User: The target is an XRE family plasmid maintenance antidote protein from the Chlorobium/Pelodictyon group.

Target sequence: MKSAYKTREDIAVARELVSCPGVTLAEHLEFTGITLAELADRMGRPEQSINDIIQGSAQLTPETALQLERVVGIPADFWMNLDRNYRLRIAEINEAEERLAEAERANSCSNKVLLQ

Starting minibinder: SYLLESPDGQMLILRKIKVKNKDGEEEIYIKVINIKGEDLNEPSEAVLKAEKVEEYASEIPPEFVEVIKELVDELVKNEEPPTKRINLDLAAQ

Predicted complex (target, then binder):
């Protein structure tokens, strides 16, 4: 069972702590000294395509994960699972935010009746 | 961020994340990512407050616990920690 997000601050913190696979990719490139341009060239992809992954605006595809495996040596399954976990966590946070907003509307209505 | 390598080939990333609460106070979290190890089909990502590394200890190999506590202390003290690789043998000594 996933941790329950109880407050607006819990949700704000959770959003700050979630990171797309691109953050891990960028860190690995720094650890190994591979530049973005070098990675793009080795993968046969435009730099913008890689940058979109790093920024979290593009979903990581199986083809991309296989290319990453060949170039950086980390298995494609790792990348795909990391992306899946990221997207699930974002969806969980969004759902929790909607439930909290719904509860706040219901509580506000209830407080109005009680205070009147 | 730090890349921690063990002699048996496990690799962990330690990433410092600063989060401001609504009072403007900074809280420091450490994200631990297992990027190479025995179970690569289920990447391990854990987030913990820097002062609570002991509560995470059950999710990391026991031989890493003390080294990670030291590295977390270093990450917390350094406002802009360098990106570096750390071999566990050197860190343990």
């Amino acid at each position: 069972m996933k941790s329950a997000y109880k407050t607006r601050e819990d949700i704000a913190v959770a959003r700050e702590l979630v990171s797309c696979p691109g953050v891990t990719l960028a860190e690995h490139l720094e650890f190994t000294g591979i530049t973005l341009a070098e990675l793009a060239d080795r993968m046969g992809r435009p730099e913008q395509s890689i940058n979109d992954i790093i920024q979290g605006s593009a979903q990581l595809t199986p083809e991309t994960a296989l290319q990453l495996e060949r170039v950086v040596g980390i298995p494609a399954d790792f990348w795909m699972n990391l992306d899946r976990n990221y997207r699930l966590r974002i969806a969980e946070i969004n759902e929790a935010e909607e439930r909290l907003a719904e509860a706040e509307r219901a509580n506000s209505c209830s407080n109005k009746v009680l205070l009147q | 961020s730090y890349l921690l390598e063990s002699p048996d080939g496990q690799m962990l990333i330690l990433r410092k994340i600063k989060v401001k609460n609504k009072d403007g106070e900074e809280e420091i979290y450490i994200k631990v990512i297992n990027i190479k190890g025995e179970d690569l089909n289920e990447p391990s990502e854990a987030v913990l407050k820097a002062e609570k590394v002991e509560e995470y200890a059950s999710e990391i190999p026991p031989e890493f616990v003390e080294v990670i506590k030291e590295l977390v202390d270093e990450l917390v003290k350094n406002e802009e920690p360098p990106t570096k690789r750390i071999n566990l043998d050197l860190a343990a000594q």

How does this design sit on it?

Expert: The binder lays its strands across the target's helices and loops. Binder Leu3 and Ile13 meet target Phe31, while binder Arg15 reaches target Glu27. Binder Ile17, Tyr29 and Val47 gather around target Leu17, and binder Ile35 and Pro43 meet target Phe78. All structures and binding outcomes here are computed, not measured.

User: What do R15Y and I35F do to the binder? Arg15 hydrogen-bonds to target Ser19 and Thr24, touches Val23 and forms a salt bridge with Glu27; Ile35 rests on target Phe78.

Expert: The predicted loss is large, so the starting design remains the incumbent, the best so far. No reliable pose emerges to explain it, though losing arginine's polar network may contribute.

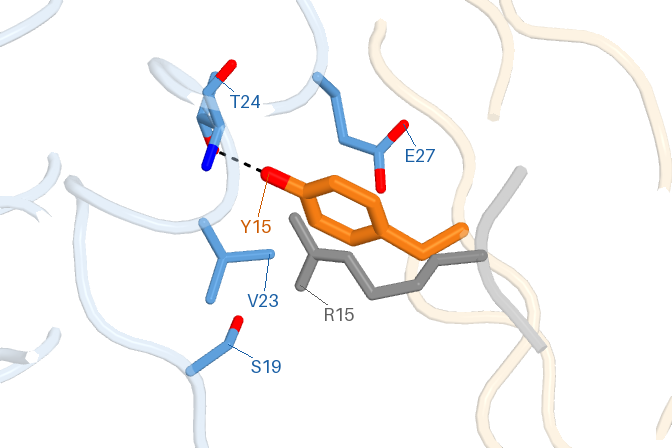
R15Y, with the old side chain gray, the new one orange, and target Ser19, Val23, Thr24 and Glu27 blue. In every panel, a dashed line is a polar contact in that particular model; the text follows the consensus of the predictions, so the two can differ.

User: What about L3T with V47A? Leu3 touches target Phe31, and Val47 target Leu17.

Expert: This variant is predicted to bind more weakly. Ala47 keeps its partner, but Thr3 has no stable contact, and binder Ile13 also leaves target Phe31. The smaller side chains probably bury less hydrophobic surface.

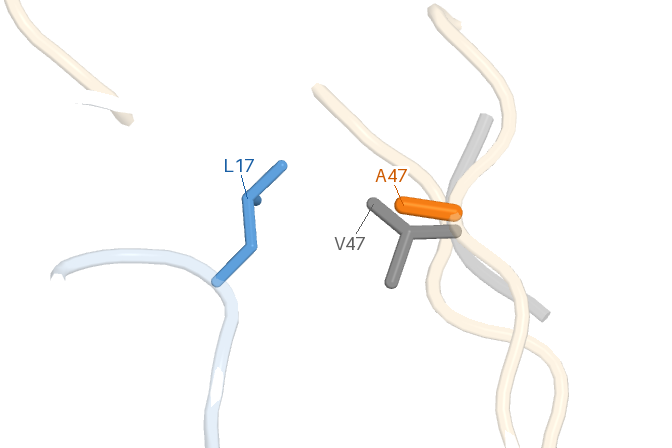
V47A beside target Leu17.

User: And T83H? Thr83 lies against target Glu30 and Phe31, hydrogen-bonding to the glutamate.

Expert: Predicted affinity increases, making this the incumbent. His83 keeps both neighbours without the hydrogen bond, while binder Ile33 gains target Phe78 and binder Ile35 gains target Ile74. The ring may seat the sheet more snugly.

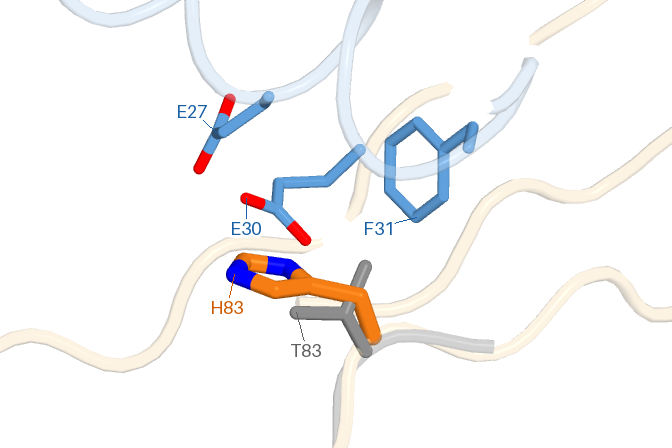
T83H with target Glu27, Glu30 and Phe31.

User: Ile35 now touches target Ile74 and Phe78. How does I35Y fare?

Expert: It brings a predicted loss. Tyr35 keeps both partners, but binder Ile33 loses target Phe78, suggesting that the bulky ring disturbs nearby packing.

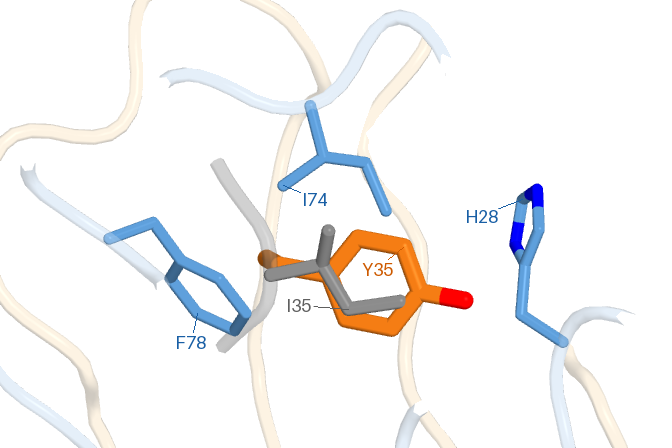
I35Y with target His28, Ile74 and Phe78.

User: What if that isoleucine changes through I35M, alongside Y2F? Tyr2 only grazes target Phe31.

Expert: Predicted affinity is about unchanged, and the incumbent stays. Phe2 remains peripheral, while Met35 keeps target Phe78 and trades Ile74 for His28, possibly an even exchange.

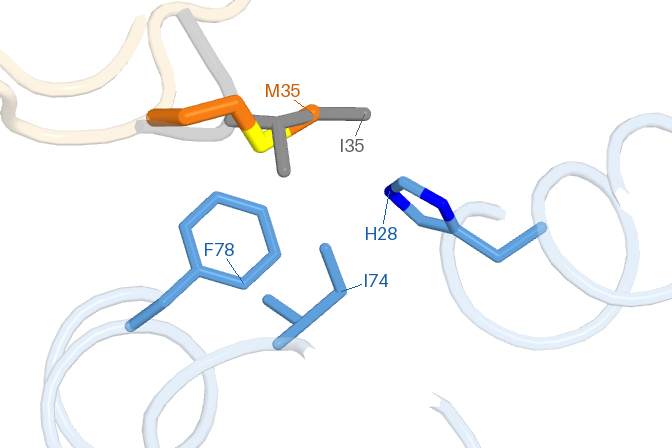
I35M with target His28, Ile74 and Phe78.

User: And I35M with K84E? Lys84 also just brushes target Phe31.

Expert: Predicted affinity decreases. The pose shifts, with Met35 meeting target Pro75 and making a backbone hydrogen bond to target Asn81. Glu84 stays marginal. Lost contacts with target Val23, Glu27 and Phe31 may account for the cost.

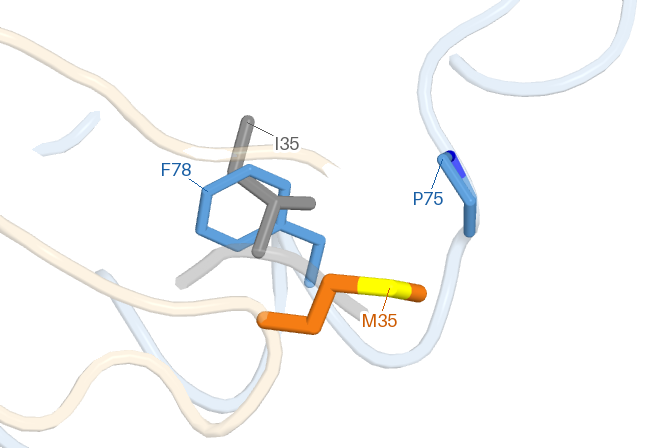
I35M near target Pro75 and Phe78, with the old binder laid onto the new pose.

User: How about I17K and P43E? In the incumbent, Ile17 touches target Leu17, and Pro43 target Asn81.

Expert: Binding is predicted to hold about level, and neither edit is kept. Lys17 merely skims target Glu16 and Leu17, and Glu43 has no lasting partner. Binder Val19 picks up target Leu17, perhaps compensating.

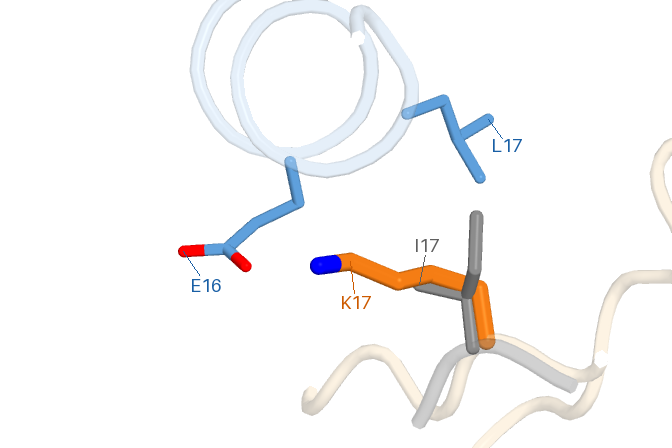
I17K beside target Glu16 and Leu17.

User: What of L3P with K22Q? Leu3 meets target Phe31; Lys22 touches target Glu9 and makes a backbone hydrogen bond to it.

Expert: The pair is predicted to bind more weakly. Gln22 keeps the contact without the bond, and Pro3 loses its hold on the target. Proline, lacking a backbone NH, may also unsettle the strand.

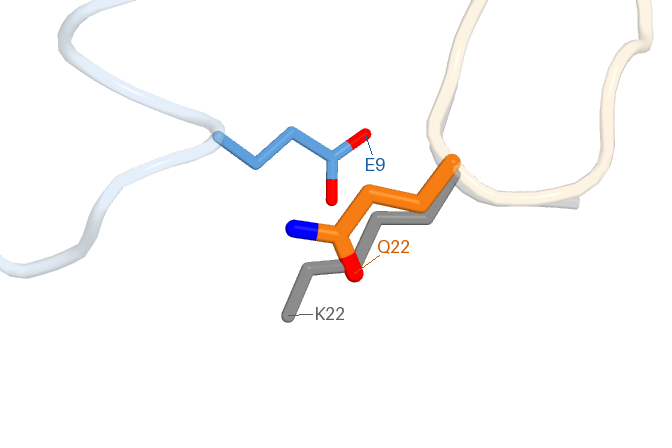
K22Q beside target Glu9.

User: And R15I with E45D? Arg15 has its network around target Glu27, and Glu45 rests against target Leu82.

Expert: The result is a predicted loss. Ile15 touches target Glu27 but cannot replace the hydrogen bonds or salt bridge, a plausible cause. Asp45, which only grazes target Ser19, may share the blame.

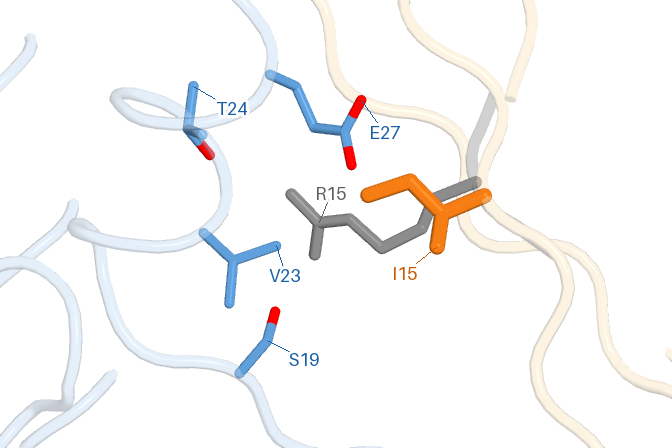
R15I with target Ser19, Val23, Thr24 and Glu27.

User: What do S1N and N21R do? Ser1 hydrogen-bonds to target Glu27 and touches Phe31; Asn21 hardly reaches target Glu9.

Expert: There is little predicted change, so the incumbent stands. Arg21 forms a salt bridge with target Glu9, while Asn1 keeps the hydrogen bond but loses target Phe31. These effects may cancel, or both may be small.

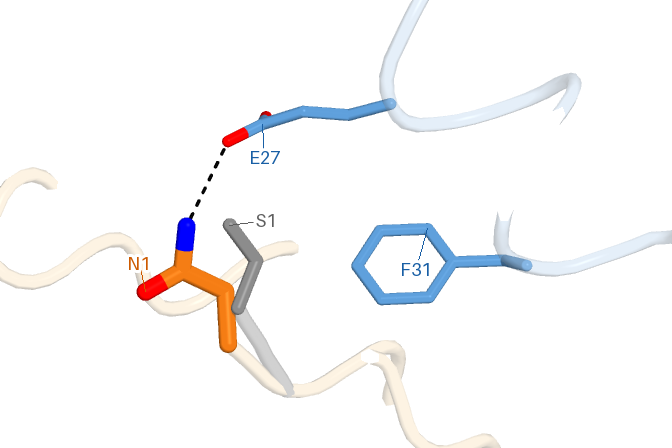
S1N with target Glu27 and Phe31.

User: What does I35M do alone, replacing the isoleucine against target Ile74 and Phe78?

Expert: Predicted affinity decreases. Met35 meets target Asp77 and Phe78, and binder Met11 and Ile13 join that patch, but binder Leu3 and Ile13 leave target Phe31. One patch seems to gain at the other's expense. Y2F may have offset this cost earlier, though its contacts do not show how.

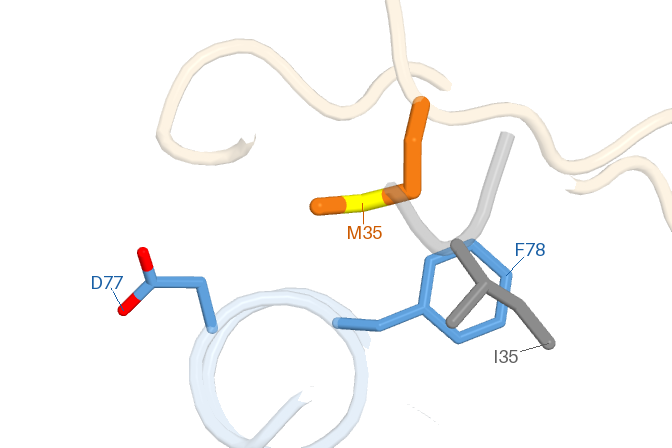
I35M near target Asp77 and Phe78, with the old binder laid onto the new pose.

User: And Y29L with L40Q? Tyr29 touches target Val13 and Leu17; Leu40 now skims target Asp77 and Asn81.

Expert: This variant is predicted to bind more tightly, and both edits join His83 in the incumbent. Leu29 keeps target Leu17, which binder Val19 now also reaches. Gln40 has no stable target contact, and a polar residue may suit that loop, but neither edit is isolated here.

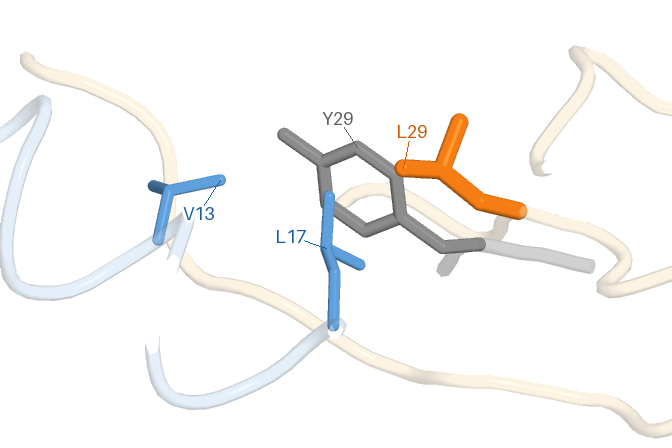
Y29L with target Val13 and Leu17.

User: How about K18E and I35P? Lys18 brushes target Glu16, and Ile35 still meets target Ile74 and Phe78.

Expert: Predicted affinity decreases sharply. Glu18 stays marginal, and Pro35 retains only target Phe78. Proline probably distorts the strand, although the charge reversal near a target glutamate could also hurt.

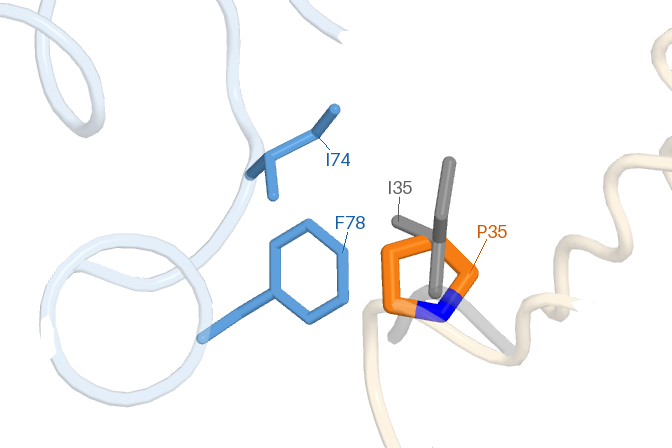
I35P with target Ile74 and Phe78.

User: And L29Y with I35K? Leu29 touches target Leu17, and Ile35 has the same two partners.

Expert: A large predicted gain makes this the incumbent. The restored Tyr29 meets target Leu17, and Lys35 lies along target Pro75 and Phe78. Binder Met11 gains target Ile74 and Phe78, and binder Asn41 gains target Pro75. Lysine forms no salt bridge with the target; its carbon chain may supply packing while its charged tip stays solvated. The credit belongs to the pair.

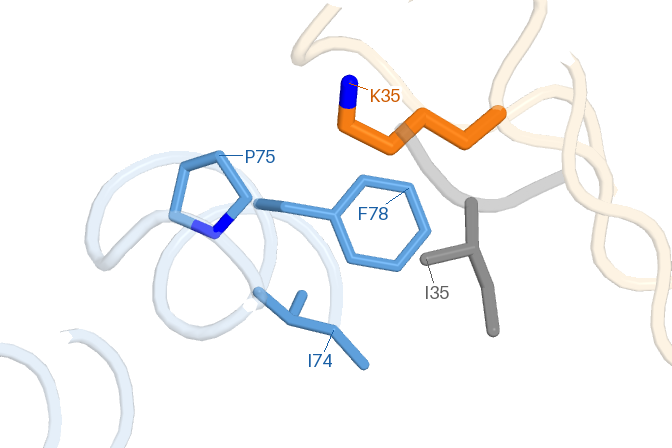
I35K with target Ile74, Pro75 and Phe78.

User: What does R15Y do alone? Arg15 still engages target Ser19, Val23, Thr24 and Glu27.

Expert: It is predicted to bind more weakly. Tyr15 keeps target Val23 and the hydrogen bond to Ser19, but loses Thr24 and the Glu27 salt bridge. As with isoleucine, a neutral side chain seems unable to do arginine's whole job.

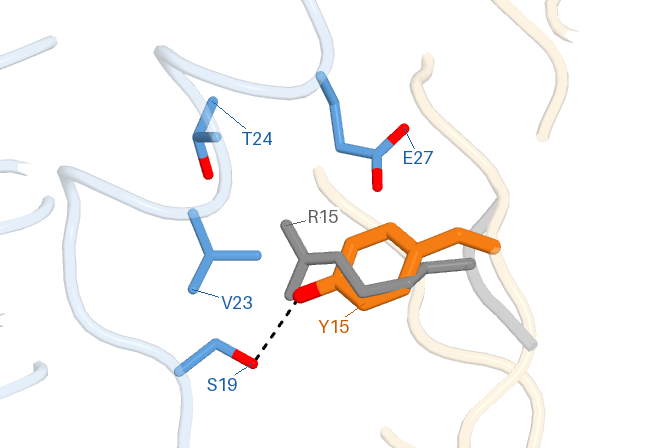
R15Y with target Ser19, Val23, Thr24 and Glu27.

User: What about K35N and K84F? Lys35 touches target Pro75 and Phe78, while Lys84 grazes target Phe31.

Expert: They give a large predicted loss. Asn35 keeps only target Phe78, Phe84 stays peripheral, and binder Ser1 and Ile13 lose target Phe31. Asparagine may be too short and polar to pack as lysine does.

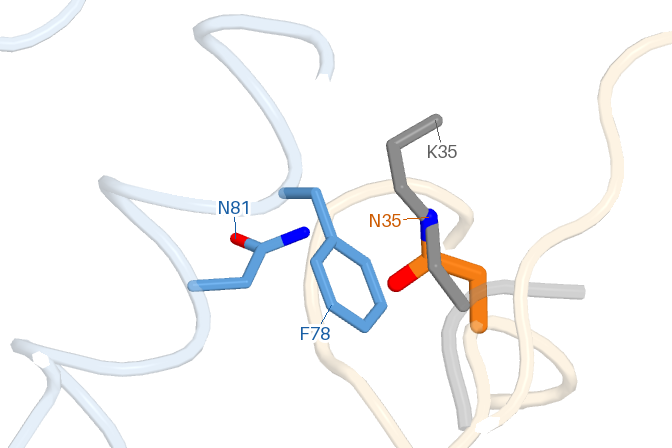
K35N near target Phe78 and Asn81, with the old binder laid onto the new pose.

User: And changing that lysine through K35I, together with H83T? His83 now touches target Glu27, Glu30 and Phe31.

Expert: This variant is predicted to bind far more weakly. Thr83 misses target Glu27. Ile35 returns to target Ile74 and Phe78, and the contacts recently gained by binder Met11 and Asn41 vanish. This suggests that Lys35 and His83, taken together, support a broader interface.

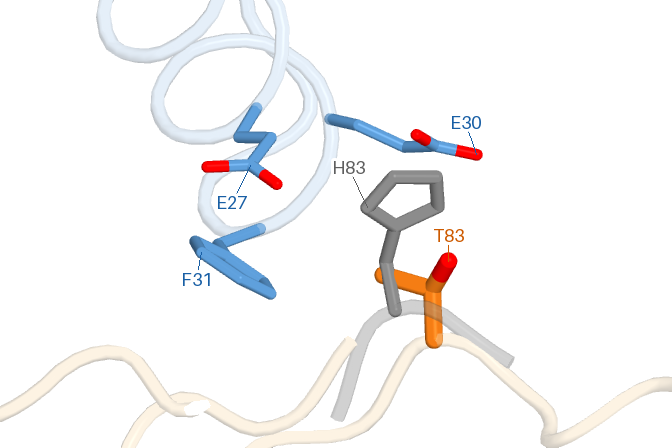
H83T with target Glu27, Glu30 and Phe31.

User: How do S1K and H83V fare? Both old residues touch target Glu27 and Phe31, and His83 also target Glu30.

Expert: Predicted affinity decreases greatly. Lys1 forms a salt bridge with target Glu30, and Val83 touches it. Both keep target Phe31, but neither holds Glu27, and binder Arg15 loses target Val23 and Thr24. The new charge pair apparently cannot repay that disruption.

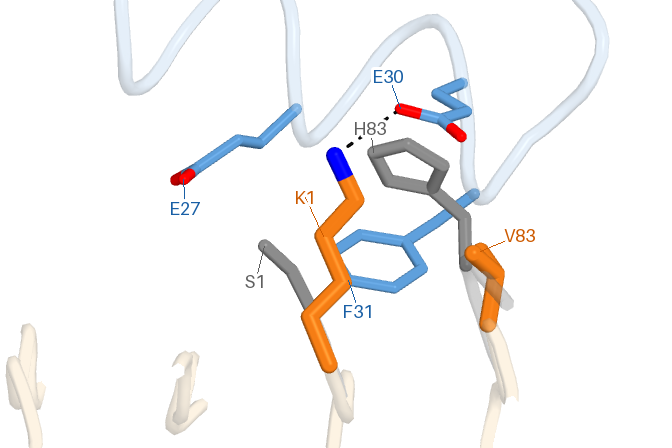
S1K and H83V with target Glu27, Glu30 and Phe31.

User: Which design is best overall?

Expert: The incumbent carrying I35K, L40Q and T83H, which is predicted to bind far more tightly than the start, with a confidently modelled interface.

Final sequence: SYLLESPDGQMLILRKIKVKNKDGEEEIYIKVINKKGEDQNEPSEAVLKAEKVEEYASEIPPEFVEVIKELVDELVKNEEPPHKRINLDLAAQ

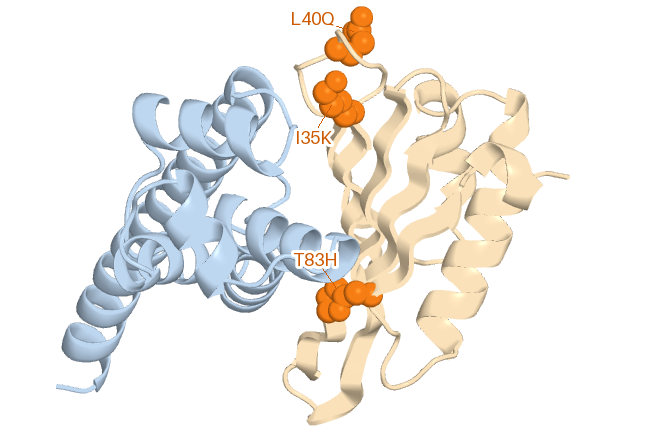
The final complex, with the target pale blue, the binder pale orange and side chains that differ from the start as orange spheres.

User: What does this target want from a binder?

Expert: The predictions favor covering three hydrophobic spots together. Target Phe31 takes binder Leu3, Ile13 and the His83 ring. Target Leu17 takes binder Ile17, Tyr29 and Val47, with some tolerance for substitution. Target Phe78 takes binder Met11, Ile33, Pro43 and the long chain of Lys35.

Among polar contacts, they favor arginine at binder position 15, linking target Ser19, Thr24 and Glu27, and a small hydrogen-bonding residue at position 1.

They disfavor neutral replacements for Arg15, tyrosine or methionine alone at binder position 35, and gaining one patch while uncovering another. Strand prolines and shorter side chains at binder positions 3, 35 and 83 also look unfavorable, though that evidence comes mostly from paired edits.